Side-chain swaps in a nanobody against a GCN5-related N-acetyltransferase

The target is a GCN5-related N-acetyltransferase from Desulforamulus.

Target sequence: MIIRRALQKESLQLSALALRSKKFWGYNNDFIERCCQELVLSPEYIATSQVYVLKNEQIWGFYGMSGKDSEASLDYLFIEPSKINHGYGRSLWLHAVKKATELGFNSILIDSDPNAKGFYLAMGAKQIGEVSSGSIPGRLLPLFCYTIDRFTV

Starting nanobody, numbered sequentially along the chain: QVQLVESGGGLVQAGGSLRLSCAASGYTGSIFVMGWFRQAPGKEREGVAAMNPRDDKTLYADSVKGRFTISRDKGKNTVYLQMDSLKPEDTATYYCAALVLTDDGEAKEQWGQGTQVTVSS

All structures and effects described here are predictions from modelling, and none has been checked by experiment.

The first variant combines Asn52Phe in CDR2 with Glu109Val in CDR3, and predicted binding is improved. Asn52 has no stable partner, whereas the phenylalanine lies against target Cys36, Gln37 and Val40. Val109 keeps the contact with target Leu12 and gives up Gln13. Binder Lys57 also reaches target Gln37, while binder Val33 draws away from Val40. Both swaps put nonpolar groups against nonpolar surface, so either could account for the gain. This variant becomes the working design.

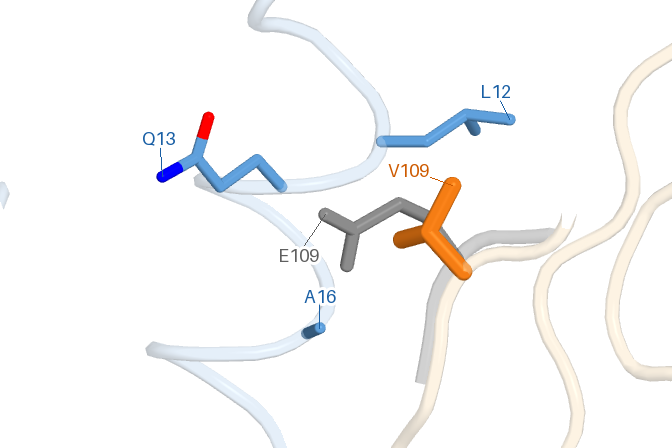
Glu109Val beside target Leu12, Gln13 and Ala16, with the old side chain in gray, the new one in orange and target residues in blue. Each close-up shows one of several predicted models, with close polar atoms joined by dashes; a bond that most other predictions lack is treated as absent in the text.

Asp55Arg in CDR2 together with Leu99Phe in CDR3 is predicted to be severely damaging. In the working design, Asp55 hydrogen-bonds to target Gln37, and Leu99 rests on a target helix at Ser15, Ala16 and Leu19. The variant cannot be placed reliably on the target, so crowding by the larger ring is only a possible explanation. Neither swap is kept.

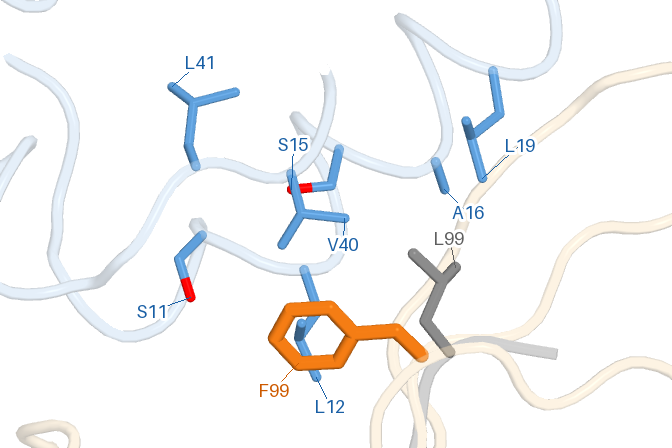
Leu99Phe, overlaid on the working design's pose, with target Ser11, Leu12, Ser15, Ala16, Leu19, Val40 and Leu41.

With Phe32Leu and Val33Ile in CDR1, Leu59Val in CDR2 and Leu101Ile in CDR3, predicted binding is essentially unchanged. Leu32 retains target Glu33 and Cys36 but loses Leu19 and Ile32, while the longer Ile33 reaches target Val40. Val59 loses a glancing contact with target Ser42, and Ile101 loosens on Asn29. Small gains and losses may cancel, and the working design stays as it is.

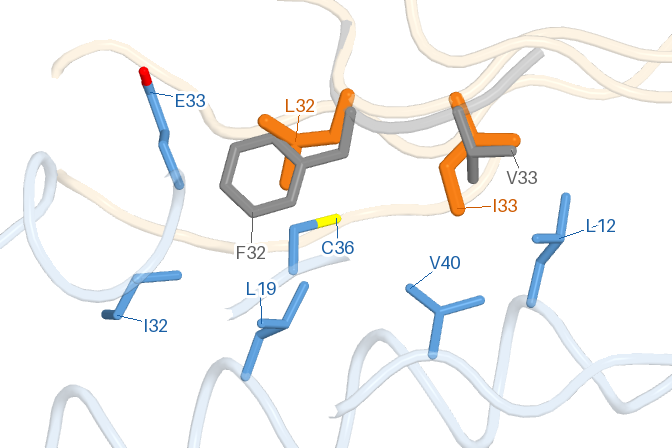
Phe32Leu and Val33Ile with target Leu12, Leu19, Ile32, Glu33, Cys36 and Val40.

Pairing Lys57Gln in CDR2 with Leu99Met reduces predicted binding. Gln57 hydrogen-bonds to target Gln37 where lysine only leaned on it, but the bond from binder Asp55 to that residue disappears. Met99 covers the same helix residues as leucine. The cost may lie in the exchanged hydrogen bond or in ordering a more flexible methionine, and both swaps are dropped.

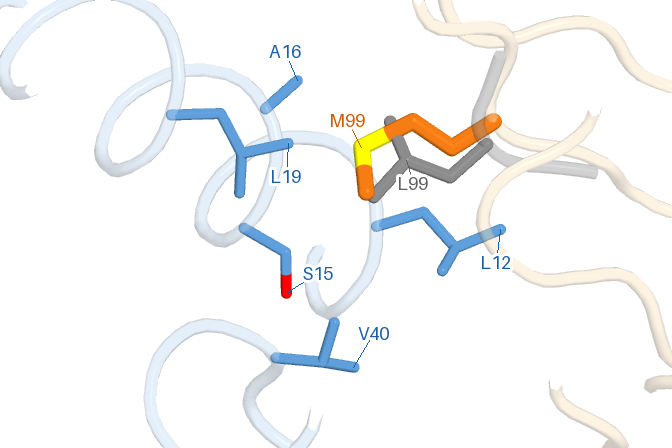
Leu99Met with target Leu12, Ser15, Ala16, Leu19 and Val40.

Phe32Tyr with Leu99Ile is predicted to be damaging. Both residues keep their predecessors' partners, and Ile99 adds target Leu12. Despite some gains elsewhere, binder Arg45 and Gly47 in the framework lose target Lys9 and Gln8, and binder Leu101 leaves Asn29. Isoleucine's branch near the backbone or tyrosine's hydroxyl may shift how the nanobody sits. The pair is not retained.

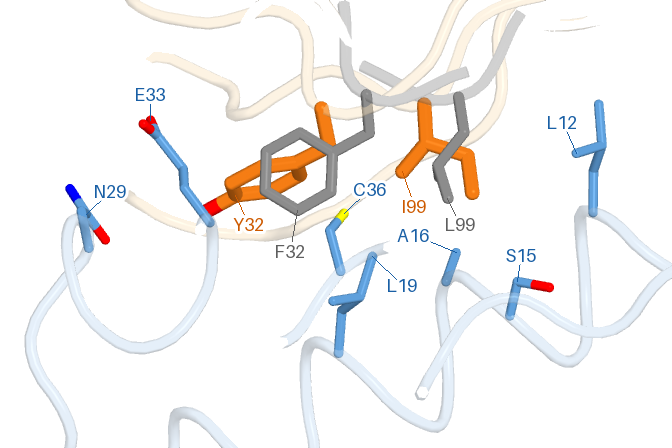
Phe32Tyr and Leu99Ile with target Leu12, Ser15, Ala16, Leu19, Asn29, Glu33 and Cys36.

When Phe52Thr accompanies Leu99Pro, predicted binding is greatly reduced. No dependable bound arrangement emerges, and the variant is set aside. Threonine removes the ring that covers target Cys36, Gln37 and Val40, while proline removes leucine's reach to the helix and constrains the CDR3 backbone. Weakening both patches at once plausibly explains the loss.

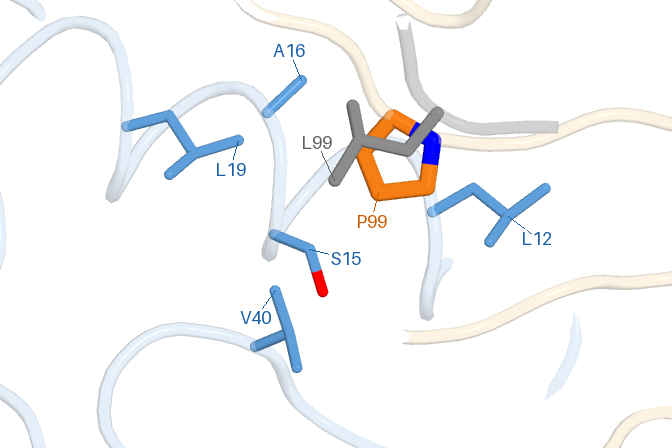
Leu99Pro with target Leu12, Ser15, Ala16, Leu19 and Val40.

The CDR1 swaps Ser30Arg and Phe32Ser are predicted to be tolerated, with no net gain. Arg30 replaces a hydrogen bond to target Glu33 with a salt bridge. Ser32 gives up nearly all of the ring's packing and only grazes target Cys36, while binder Val33 regains Val40. Either the new contacts compensate or the ring contributes little. The working design is unaltered.

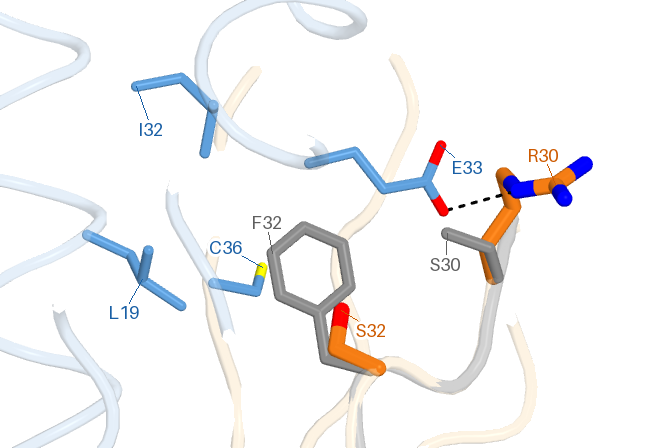
Phe32Ser and Ser30Arg with target Leu19, Ile32, Glu33 and Cys36.

Phe32Leu, this time with Thr102Asp in CDR3, is predicted to be advantageous. Leu32 again keeps only target Glu33 and Cys36, and Asp102, like threonine, just brushes Asn29. The gains appear elsewhere: binder Val33 and Leu101 settle against target Val40 and Ile32, respectively, and binder Asp104 makes a backbone hydrogen bond to Lys23, although Leu99 loses target Ser15. The loops may be better seated, but neither swap can be credited alone. Both enter the working design.

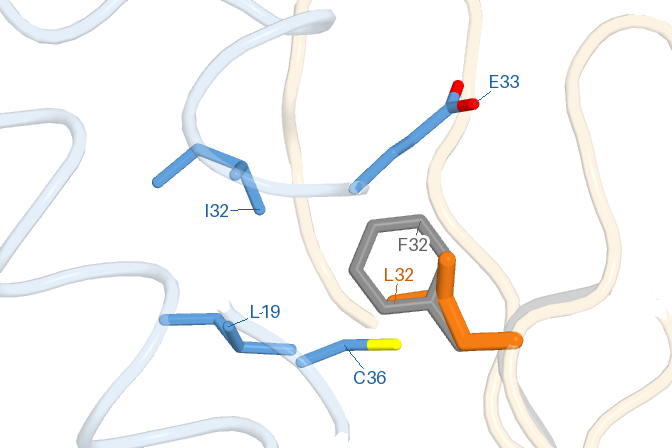
Phe32Leu with target Leu19, Ile32, Glu33 and Cys36.

Leu99Tyr and Gly105Trp, both in CDR3, sharply reduce predicted binding. The nanobody adopts a different pose, with Tyr99 leaving target Ala16 and Leu19 for Trp25, Asn29, Glu33 and Cys36. Position 105 moves from the vicinity of target Lys23 and Asn29 to a patch including Leu12, Val40 and Pro43. The original arrangement probably cannot house the added bulk, and the swaps are discarded.

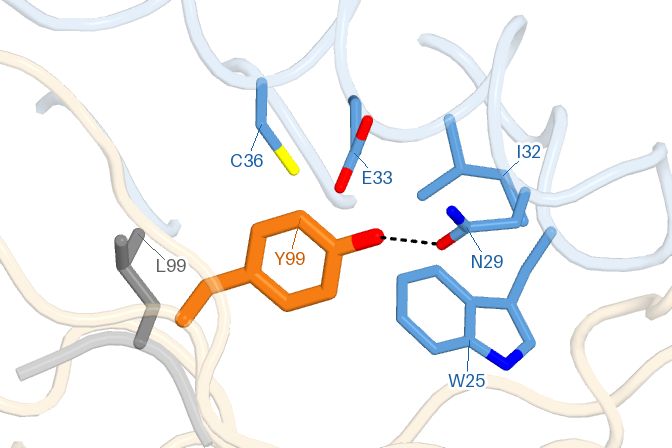
Leu99Tyr, with the earlier binder overlaid on the variant's pose, near target Trp25, Asn29, Ile32, Glu33 and Cys36.

The CDR3 pair Leu99Arg and Ala107Val is predicted to be highly damaging. Both original residues sit on target Ala16 and Leu19, and Ala107 also makes a backbone hydrogen bond to Arg20. The variant has no reliable pose, but a charge and extra bulk would both be expected to suit this close, nonpolar contact poorly. Leucine and alanine remain.

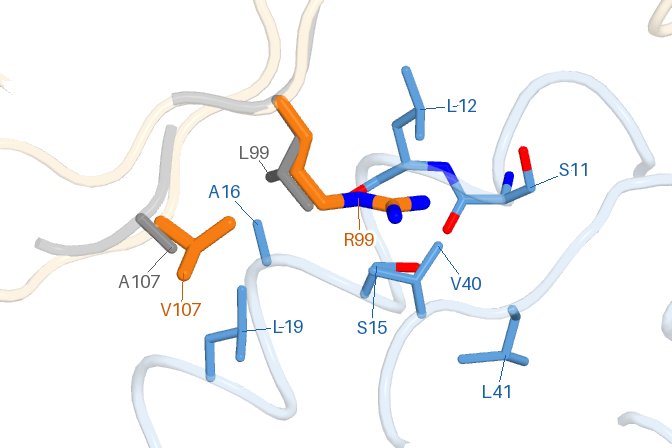
Leu99Arg and Ala107Val, overlaid on the working design's pose, with target residues including Leu12, Ser15, Ala16 and Leu19.

Arg54His in CDR2 and Lys108Arg in CDR3 leave predicted binding about the same. Arg54 forms a salt bridge with target Glu33 but also lies near the positive Arg34, so histidine, which engages neither, may shed an attraction and a repulsion together. Either residue at 108 only skims target Ala16. The swaps are not carried forward.

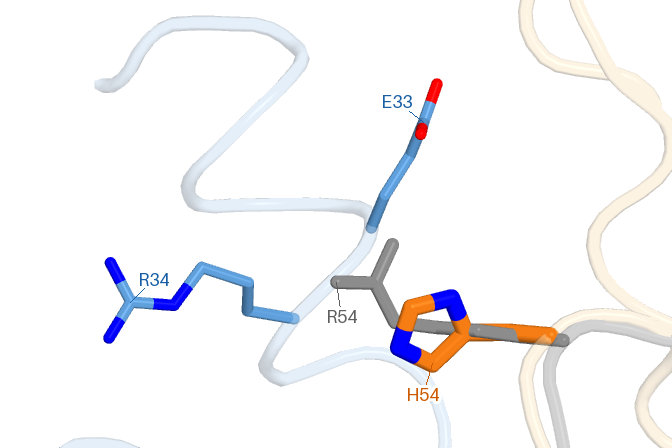
Arg54His with target Glu33 and Arg34.

For Phe52Pro with Asp103Ser in CDR3, predicted binding is reduced. Proline makes none of the ring's contacts with target Cys36, Gln37 and Val40, whereas position 103 stays marginal to Asn29 before and after. Loss of the aromatic packing is therefore the likelier cause, and the working design stands.

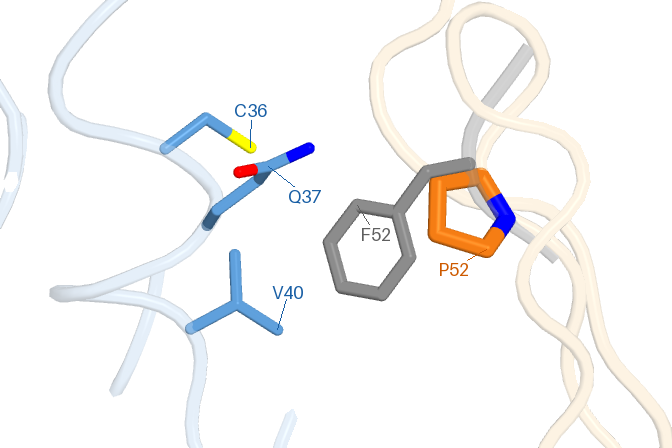
Phe52Pro with target Cys36, Gln37 and Val40.

Combining Leu99Phe with Leu101Ala is predicted to be strongly damaging. The pose changes, placing Phe99 against target Leu19, Phe24, Cys36 and Val40, and moving position 101 from target Asn29 and Ile32 to Val40. As with tyrosine, a ring at 99 may not fit the leucine's site, though trimming Leu101 also removes a support. Neither swap is adopted.

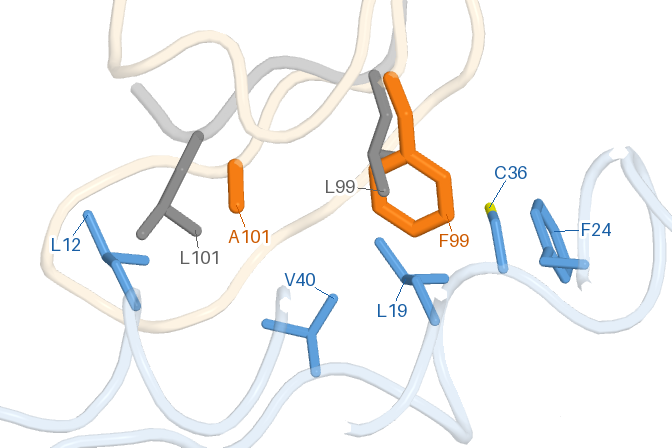
Leu99Phe and Leu101Ala, with the earlier binder overlaid on the variant's pose, near target Leu12, Leu19, Phe24, Cys36 and Val40.

Asp55Thr with Asp103Glu is predicted to be neutral. Threonine preserves the hydrogen bond to target Gln37, which suggests that a polar group suffices at 55 without a charge. The longer Glu103 still only grazes target Asn29. The working design keeps both aspartates.

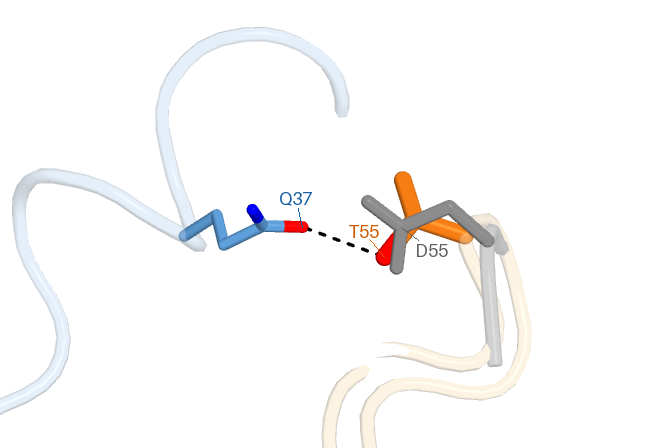
Asp55Thr with target Gln37.

With Ala97Tyr and Glu106Lys in CDR3, predicted binding is steeply reduced. Tyr97 presses on target Leu12, which alanine scarcely reaches, and Lys106 loses glutamate's faint contacts with target Arg20 and Lys23. Binder Leu32 and Trp111 gain packing, but framework Phe37 and Arg45 lose target Lys9, and Gly47 loses Gln8. The tyrosine may wedge the framework away, and the lysine may be repelled by the basic target residues. Both are rejected.

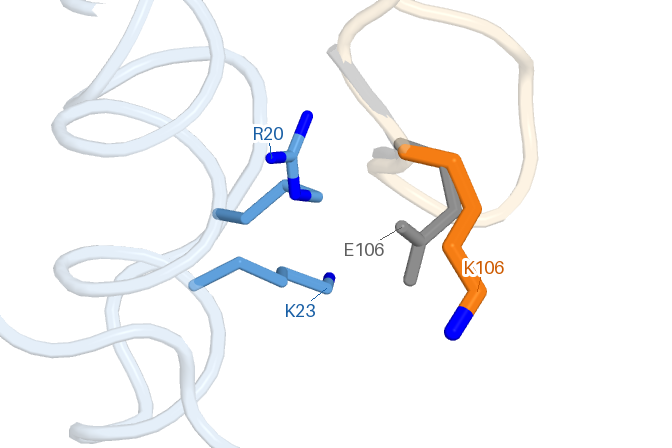
Glu106Lys with target Arg20 and Lys23.

A variant carrying Ser30Thr, Asp55Thr, Val100Tyr and Glu106Ile shows improved predicted binding. Ile106 lies against target Arg20, perhaps using the nonpolar stretch of that side chain, and Thr55 maintains the bond to Gln37. Thr30 loses the hydrogen bond to target Glu33, and binder Asp104 loses its bond to Lys23. Position 100 in CDR3 has no stable target partner before or after, so contacts cannot explain any part it plays. The packing at 106 is a plausible but unisolated source of the gain, and all four swaps join the working design.

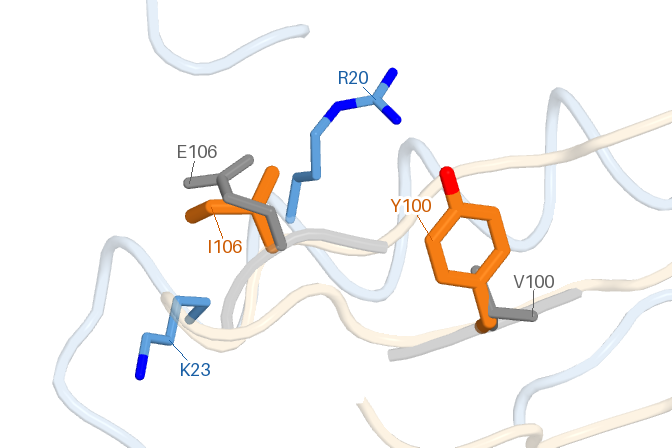
Glu106Ile and Val100Tyr with target Arg20 and Lys23.

The reversion Thr30Ser, together with Lys108Gln, is predicted to be tolerated without benefit. Serine restores the hydrogen bond to target Glu33, Gln108 remains at the fringe of Ala16, and binder Ile106 additionally meets target Lys23. The bond from position 30 thus appears to be worth little, and the working design is left alone.

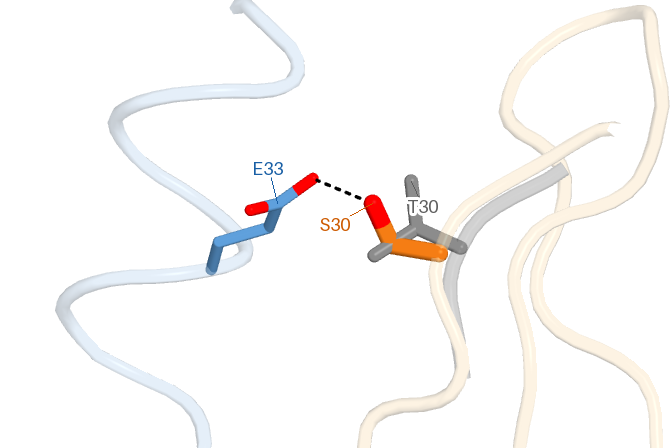
Thr30Ser with target Glu33.

Together, Val33Leu, Leu99Asn, Gly105Arg and Val109Ser greatly reduce predicted binding. Asn99 abandons target Ala16 and Leu19 and hydrogen-bonds to the backbone of Leu12. Leu33 and Ser109 keep target Val40 and Leu12, respectively, and Arg105 gains Asn29, but binder Phe37 and Leu101 lose target Lys9 and Ile32. Loss of nonpolar cover on the helix is a likely contributor, although the swaps cannot be separated. None is kept.

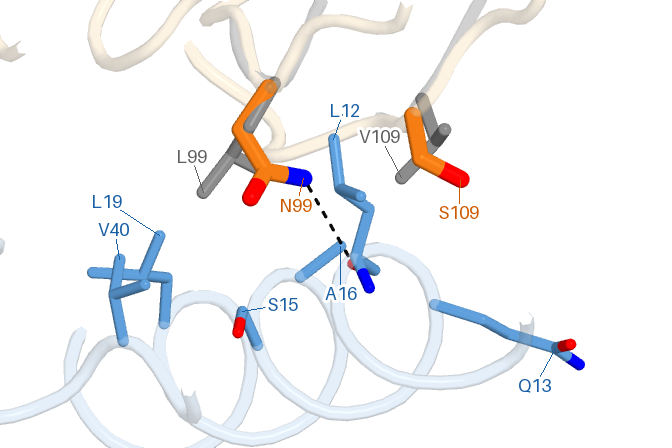
Leu99Asn and Val109Ser with target Leu12, Gln13, Ser15, Ala16, Leu19 and Val40.

The best design overall carries Ser30Thr, Phe32Leu, Asn52Phe, Asp55Thr, Val100Tyr, Thr102Asp, Glu106Ile and Glu109Val. Its predicted binding is much improved over the start, and its interface is modelled with confidence.

Final nanobody: QVQLVESGGGLVQAGGSLRLSCAASGYTGTILVMGWFRQAPGKEREGVAAMFPRTDKTLYADSVKGRFTISRDKGKNTVYLQMDSLKPEDTATYYCAALYLDDDGIAKVQWGQGTQVTVSS

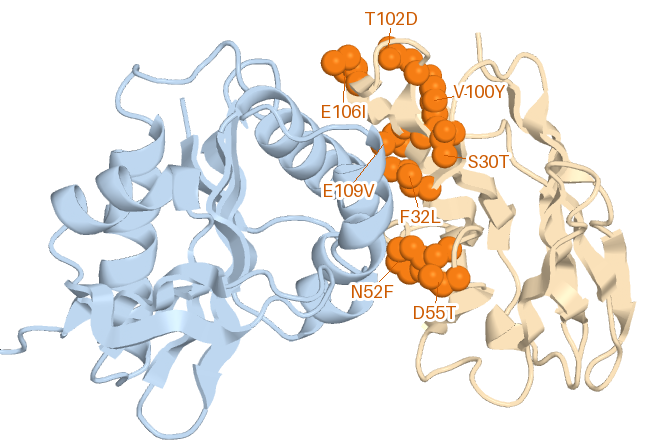
The final complex, with the target in pale blue, the binder in pale orange and side chains that differ from the start as orange spheres.

The predictions favor compact nonpolar side chains along the target helix from Leu12 to Arg20: binder Leu99 and Ala107 over Ala16 and Leu19, Val109 on Leu12, and Ile106 on Arg20. Leu99 appears the least replaceable, since every variant altering it has reduced predicted binding, although each also carries another swap. On the neighboring target surface, they favor aromatic Phe52 over Cys36, Gln37 and Val40, supported by aliphatic binder residues at 32, 33 and 101 and a small hydrogen-bonding residue at 55. Binder positions 30, 54, 103 and 108 appear more permissive. The predictions disfavor rings, charges or polar groups at 99, removal of the ring at 52, and changes that pull framework Phe37, Arg45 and Gly47 away from target Gln8 and Lys9, even when new contacts form elsewhere.